Engineer: The target is MraZ, a transcriptional regulator from Planctomycetota, possibly just one domain of it. Its site is a largely hydrophobic patch of helices and strands, bordered by loops and charged residues.

Target sequence: MLFLGEYEHNLDQKQRLAIPAEIRDSMSKELHGEAFVAAPGANGALWLWPEKTFAQLSARLGQNLLGEEALVQFERLFFSQAARIPLDSAGRVRIPDRLLARYGLTAQVLVLGVRDHLEVVRPEEWRGKQQELQPLEGEIWRRARAALATEPPK

Starting minibinder, 78 residues: GEAEKQQALKDIAADIEQAKIDIVILKIIIPALKDRKRKDPANAEFLQFVIIIAKGKLENAIKFKAKQKEKYQIVKNS

Co-folded model of the target and the binder:
Amino acid sequence: MLFLGEYEHNLDQKQRLAIPAEIRDSMSKELHGEAFVAAPGANGALWLWPEKTFAQLSARLGQNLLGEEALVQFERLFFSQAARIPLDSAGRVRIPDRLLARYGLTAQVLVLGVRDHLEVVRPEEWRGKQQELQPLEGEIWRRARAALATEPPK
Amino acid sequence: GEAEKQQALKDIAADIEQAKIDIVILKIIIPALKDRKRKDPANAEFLQFVIIIAKGKLENAIKFKAKQKEKYQIVKNS
């Protein structure tokens, strides 16, 4: 499973988001389910997981890898801001208004494919990130090449 | 009316208070996760993922709190 690409979309009049056809075509009911789960992600972004991928993450968190209190508090904060959002027959999802407001998502959004999940971001935040990283691109690529060259598979 | 304004102020204040609590809790949890990652190499990759998510949630809570404080003043002054 490999989610790729950057897609500019608008939320429709009912605040639904079309999942890109390339993403939907790479999914199957057996491996991914019939819904996404919207949840907190890295860098303050909202992430969309295939529901079966999210279930695997959820099970791993439930293994109580931390002390009981710390895990309980993380789980409360993480899952309370998560929502299951089914795909409709037209390939759209409806992100709850409380999450749209929390993440500042309005009419125009970008959907990013990030291997095993999607990110939903404001276009201006994404453009700002690219401008911030532009002076560092050569160094970023040099470091990535070095890391790949020095970490043989086991 | 005034009743709706006062209810909106209460709701925004509750959002701000919840964000403050979330920030305090996350600032405690993140160092604990980092310490556990050092002490549990078998789960280090998963724990690094959890740390990244916790930091992302902290960043959102800080931004949301600031946005709601601004909203509170706009409503209060309307």
């Amino acid at each position: 499973m490999l989610f790729l690409g950057e897609y500019e979309h608008n939320l429709d009049q009912k605040q639904r988001l079309a999942i890109p056809a390339e993403i939907r075509d790479s999914m199957s009911k057996e491996l991914h389910g019939e819904a996404f789960v919207a949840a907190p992600g890295a860098n303050g972004a909202l992430w969309l997981w295939p529901e079966k991928t999210f279930a695997q993450l959820s099970a791993r968190l439930g293994q109580n890898l931390l002390g009981e209190e710390a895990l309980v508090q993380f789980e409360r904060l993480f899952f309370s801001q998560a929502a299951r959002i089914p795909l409709d027959s037209a390939g759209r999802v409806r992100i709850p208004d409380r999450l749209l407001a929390r993440y500042g998502l309005t009419a125009q959004v970008l959907v990013l494919g990030v291997r095993d999940h999607l990110e939903v971001v404001r276009p201006e935040e994404w453009r700002g990130k690219q401008q911030e990283l532009q002076p560092l691109e050569g160094e970023i690529w040099r470091r990535a090449r070095a890391a790949l060259a020095t970490e043989p598979p086991k | 009316g005034e009743a709706e304004k006062q209810q909106a102020l209460k709701d925004i204040a509750a959002d701000i208070e919840q964000a403050k609590i979330d920030i305090v809790i996350l600032k405690i949890i993140i160092p604990a996760l980092k310490d556990r990652k050092r002490k549990d190499p078998a789960n280090a990759e998963f724990l690094q993922f959890v740390i990244i998510i916790a930091k992302g949630k902290l960043e959102n809570a800080i931004k949301f709190k600031a946005k709601q404080k601004e909203k509170y003043q706009i409503v209060k002054n309307s």

Analyst: Binder helix 1 lies against target Q73, F74 and L77, while helix 2 stretches from target L61 to R102. All structures and outcomes here are computed, and none is confirmed by experiment.

Engineer: Is R36V with K67E bad news for binding?

Analyst: Yes, predicted binding falls sharply. In helix 1, R36 rests on target L65 and L66 and hydrogen-bonds to the L65 backbone, a bond valine's side chain cannot make. K67, in helix 2, only grazes target G104. The candidate cannot be placed reliably, and neither mutation can be blamed alone.

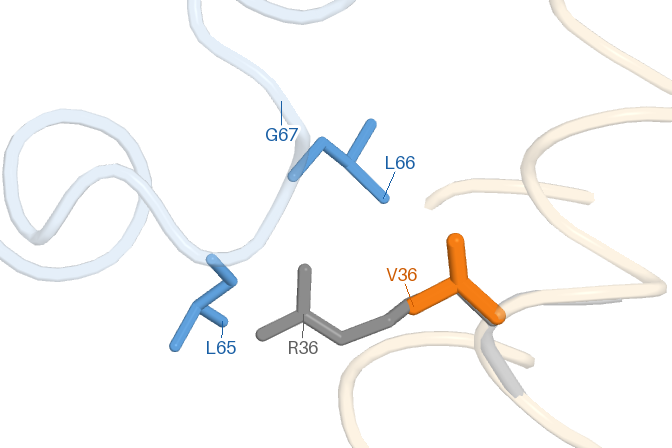
R36V is laid onto the earlier pose near target L65 and L66, with the old side chain gray, the new one orange and target residues blue. These views use one predicted model apiece and draw its polar contacts as dashes; some don't hold up in repeat predictions, and the text doesn't count them.

Engineer: If I drop G56Y with F64I, do I miss a better binder?

Analyst: No, it is predicted to bind far worse. In helix 2, G56 makes a backbone hydrogen bond with target G44, and F64 leans on target R102. Tyrosine may crowd that close approach, but there is no dependable pose to check.

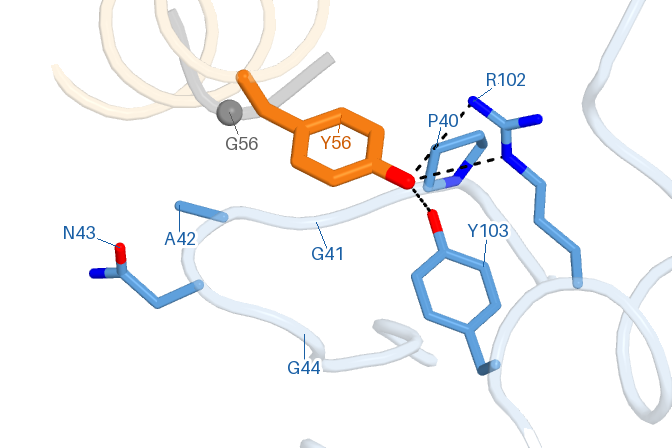
G56Y is shown near target G44, R102 and Y103.

Engineer: Is the effect of N43W with F46R on affinity positive, negative or null?

Analyst: Strongly negative, in the prediction. The binder's loop residue N43 hydrogen-bonds to target R60, and F46, in helix 2, sits against target R60, L61 and L65. Arginine there could bring like charges together, though the mutations are confounded and the pose is uncertain.

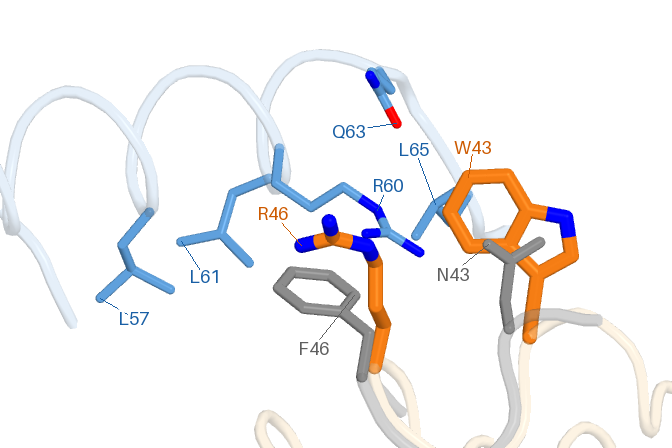
F46R and N43W are laid onto the earlier pose near target R60, L61 and L65.

Engineer: Which binds more tightly, the candidate with F46W alone or the incumbent?

Analyst: The incumbent, by a wide predicted margin. Tryptophan is still aromatic, yet no convincing complex emerges. In this design, its larger ring may fit poorly beside target L61 and L65.

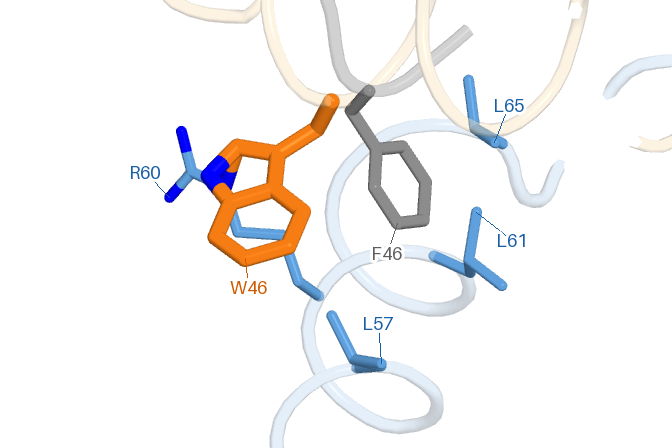
F46W is shown among target L57, R60, L61 and L65.

Engineer: Does I29L with G56S retain less affinity than the incumbent?

Analyst: Yes, far less is predicted, so the starting design remains the incumbent. I29, in helix 1, contacts target Q73 and F74. Leucine alters its branching, and serine adds a side chain near target G44. Either could interfere, but no trustworthy pose shows which.

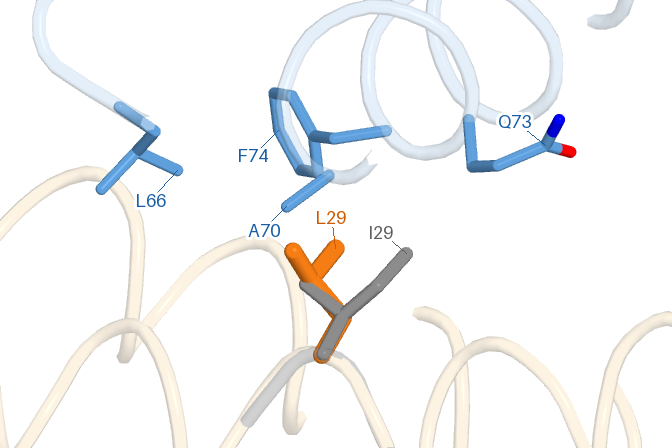
I29L is laid onto the earlier pose near target Q73 and F74.

Engineer: Is I28K with I52D bad news?

Analyst: No, predicted binding improves, and both carry forward. In helix 1, position 28 goes from no steady contact to brushing target A70. In helix 2, position 52 stays against target A42. Binder R36, N43 and F46 all gain contacts with target N64, while binder G56 loses its backbone bond. Charged side chains may suit these peripheral positions, but neither mutation earns separate credit.

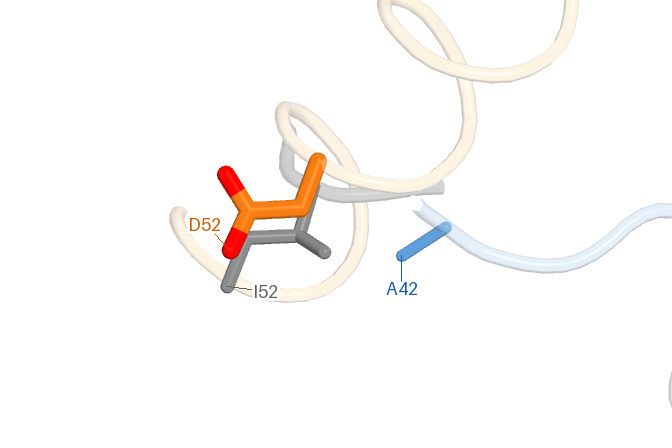
I52D is shown beside target A42.

Engineer: I'm tempted to drop N43L. Would I lose a better binder?

Analyst: No, modelled binding declines steeply, with no reliable pose. Binder N43 now hydrogen-bonds to target N64. Leucine is similar in size but cannot make that bond, which suggests that polarity matters in this loop.

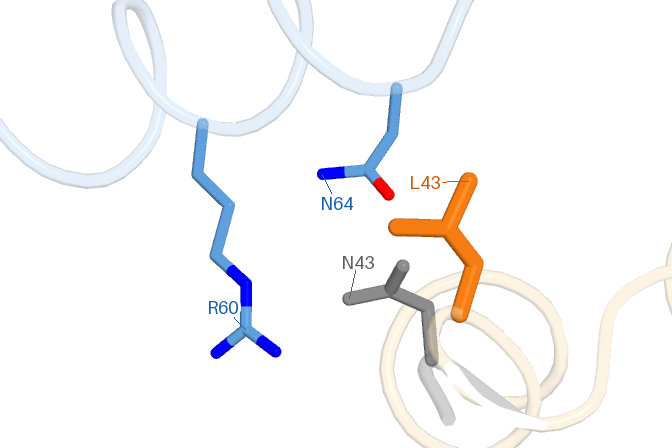
N43L is laid onto the earlier pose near target R60 and N64.

Engineer: Is L33F with V50A positive, negative or null for affinity?

Analyst: Negative, as computed. In helix 1, F33 keeps leucine's contact with target L71 and adds F74. In helix 2, V50 nestles against target L61 and F74, whereas alanine scarcely reaches F74. That lost packing is a plausible cause, though it is not isolated.

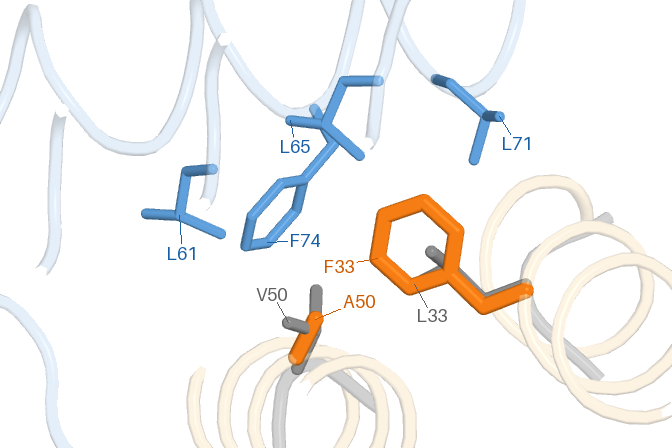
L33F and V50A are shown with target L61, L71 and F74.

Engineer: Compare K57M with the incumbent. Which binds more tightly?

Analyst: K57M is predicted to bind much more tightly and becomes the incumbent. The helix 2 lysine lies against target P40 and L77 and hydrogen-bonds to Q81. Methionine gives up the bond, keeps the packing and adds target F78. This hydrophobic recess probably prefers a side chain with no charge to bury.

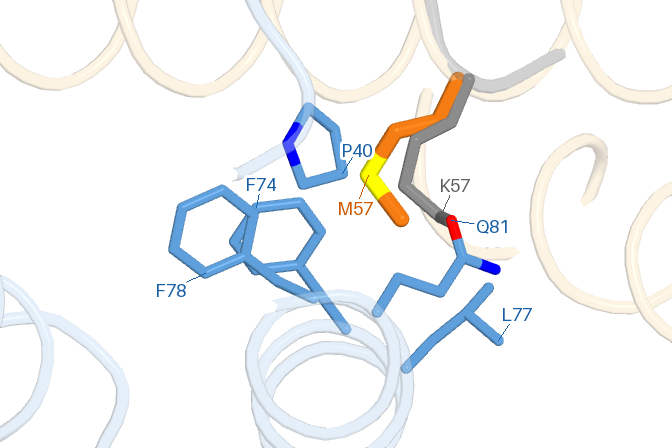
K57M is shown among target P40, L77, F78 and Q81.

Engineer: Does K55E with K67A retain less affinity?

Analyst: No, about the same is expected, and the incumbent stays. Both lie in helix 2. Position 55 has no steady target contact either way, and A67 loses only glancing contacts with target A101 and G104.

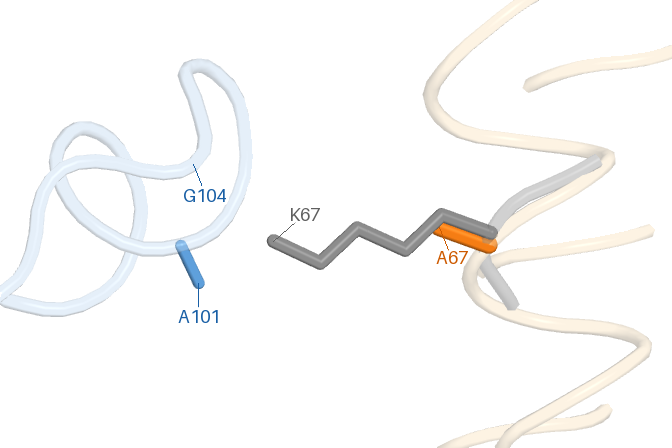
K67A is shown near target A101 and G104.

Engineer: Is I29A bad news for binding?

Analyst: No, predicted binding improves, so it joins the incumbent. Alanine lets go of target Q73 but still meets F74. Binder L26 gains target F74 as binder I53 loses it, binder A32 reaches target L71, and binder N43 switches from target N64 to R60. A smaller side chain may let helix 1 settle more snugly.

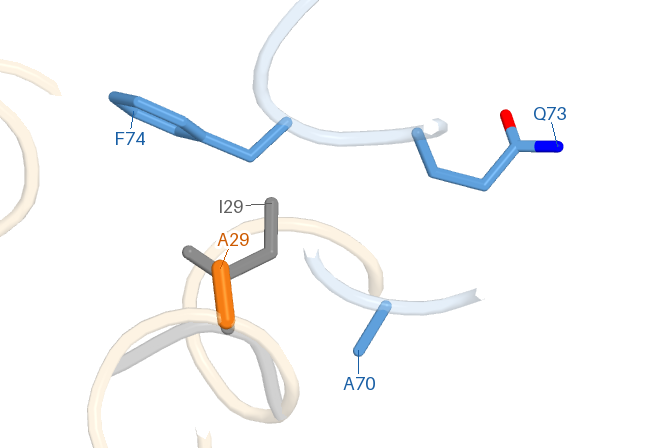
I29A is shown beside target A70, Q73 and F74.

Engineer: Would dropping D40T with F64Y mean missing a better binder?

Analyst: No, its modelled binding is about the same. The binder's loop position 40 loses a faint contact with target N64. Tyrosine at 64 lies on target R102 as phenylalanine does, so either ring seems to serve.

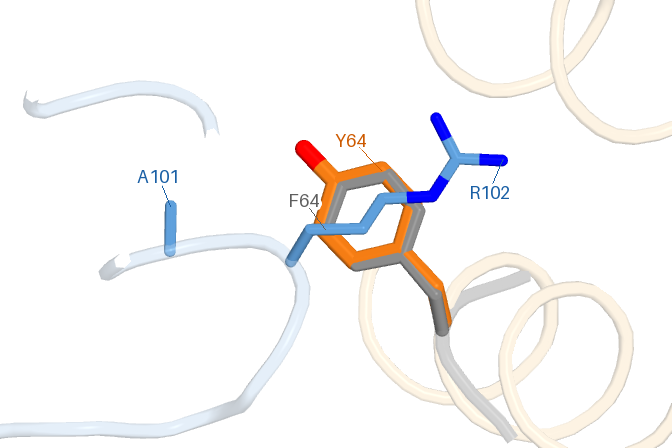
F64Y is shown beside target A101 and R102.

Engineer: Is the effect of L26V positive, negative or null?

Analyst: Null, in the prediction. In helix 1, leucine covers target F74 and L77, while the shorter valine just skims L77. New contacts elsewhere, including a salt bridge from binder K63 to target E125, may compensate.

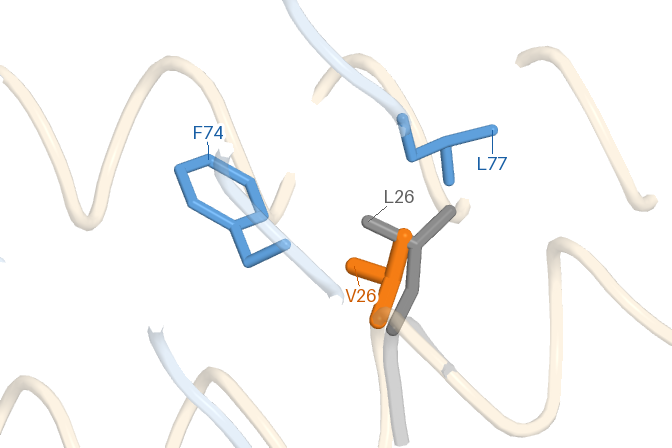
L26V is shown with target F74 and L77.

Engineer: Which binds more tightly, L33Y or the incumbent?

Analyst: Neither, as the predictions look equivalent. Tyrosine keeps target L71 and adds F74, as phenylalanine does. Tolerance of a ring here points toward V50A in the earlier pair's decline, though the surrounding sequence differs.

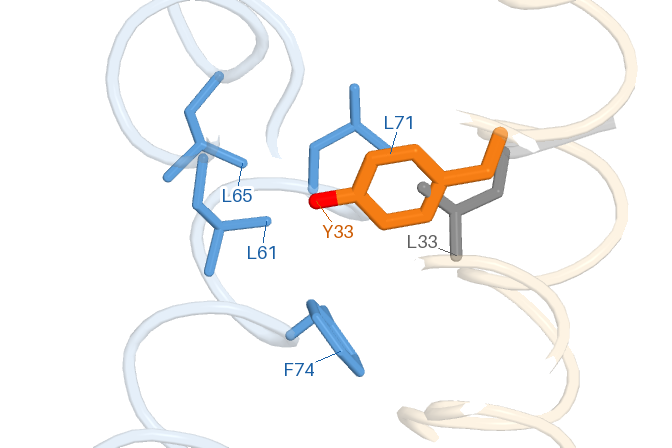
L33Y is shown near target L71 and F74.

Engineer: Does R36H retain less affinity than the incumbent?

Analyst: No, computed affinity holds about level. Arginine now hydrogen-bonds to the backbone of target N64 and L66 and forms a salt bridge with E68. Histidine keeps the N64 bond and rests on target L71, which apparently suffices.

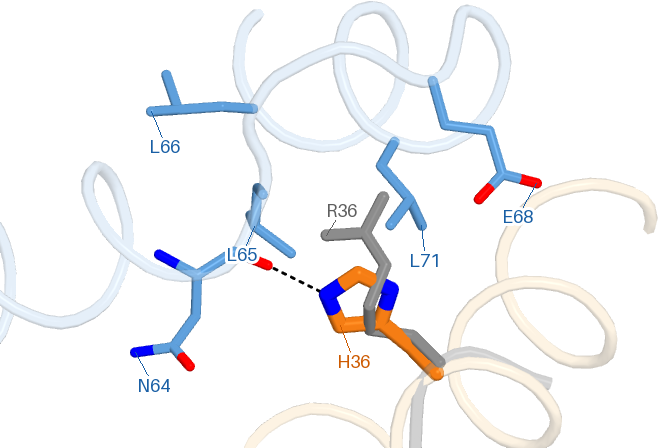
R36H is shown with target N64, L66, E68 and L71.

Engineer: Is F46W bad news on the present incumbent?

Analyst: No, it is predicted to be neither good nor bad. Tryptophan keeps phenylalanine's contacts with target L57, R60, L61 and N64, and adds a hydrogen bond to N64. The same mutation is very costly in the starting design, so the intervening changes may make the interface more forgiving.

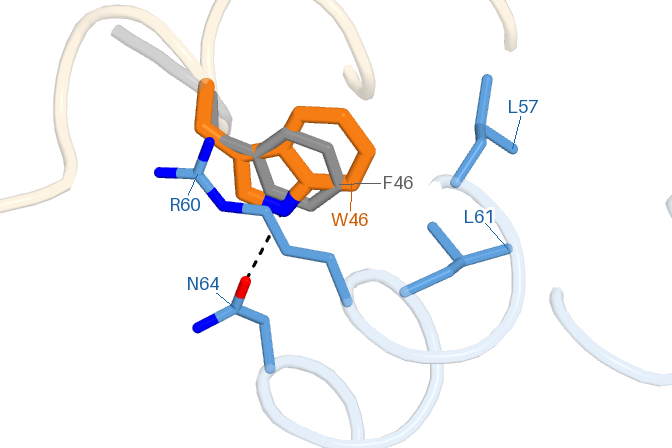
F46W is shown among target L57, R60, L61 and N64.

Engineer: If I leave out D22N, do I miss a better binder?

Analyst: No, expected binding is about the same. This helix 1 position stays against target L77 but loses its salt bridge to target R102, suggesting that the charge pair adds little.

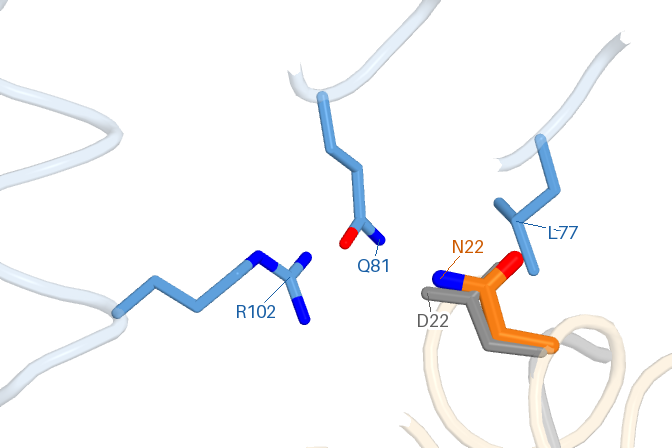
D22N is shown near target L77 and R102.

Engineer: Is P41G with D52E positive, negative or null?

Analyst: Null, as modelled. The binder's loop position 41 makes no lasting target contact in either form, and glutamate at 52 preserves both the charge and the contact with target A42.

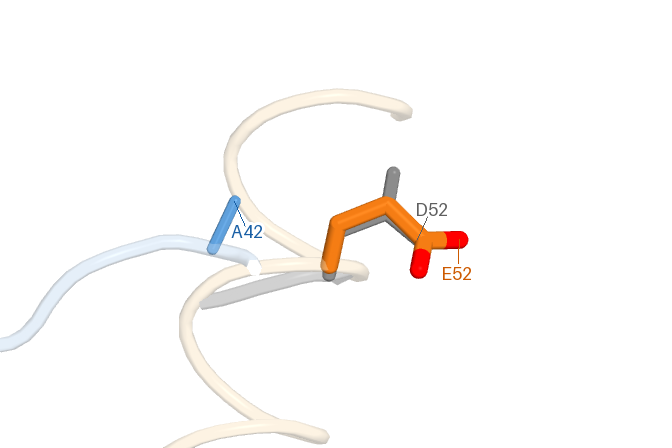
D52E is shown beside target A42.

Engineer: Which design is best overall?

Analyst: The one carrying I28K, I29A, I52D and K57M. It is predicted to bind far better than the start, with a confidently modelled interface.

Final sequence: GEAEKQQALKDIAADIEQAKIDIVILKKAIPALKDRKRKDPANAEFLQFVIDIAKGMLENAIKFKAKQKEKYQIVKNS

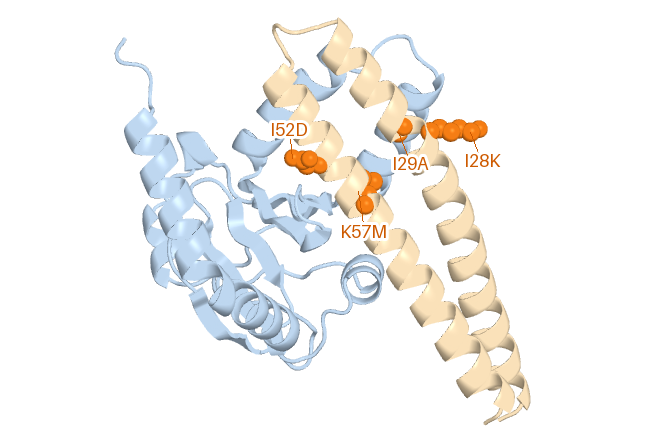
The final complex shows the target in pale blue and the binder in pale orange, with side chains that differ from the start as orange spheres.

Engineer: What does this target want from a binder?

Analyst: The predictions favor a hydrophobic face on helix 2: M57 against target P40, F74, L77 and F78, V50 against target L61 and F74, and aromatic F46 beside target L57 and L61. On helix 1, they favor a small alanine at 29, facing target F74.

Around that core, they favor hydrogen-bonding side chains at binder 36 and 43, near target R60 and N64, and the charged K28 and D52, which are supported only as a pair. Phenylalanine or tyrosine at binder 64 can cover target R102.

They argue against lysine at binder 57 and leucine at 43, and tryptophan at 46 depends on context. Replacing binder G56, shrinking V50, or putting valine at 36 or arginine at 46 also looks risky, although that evidence comes from paired mutations.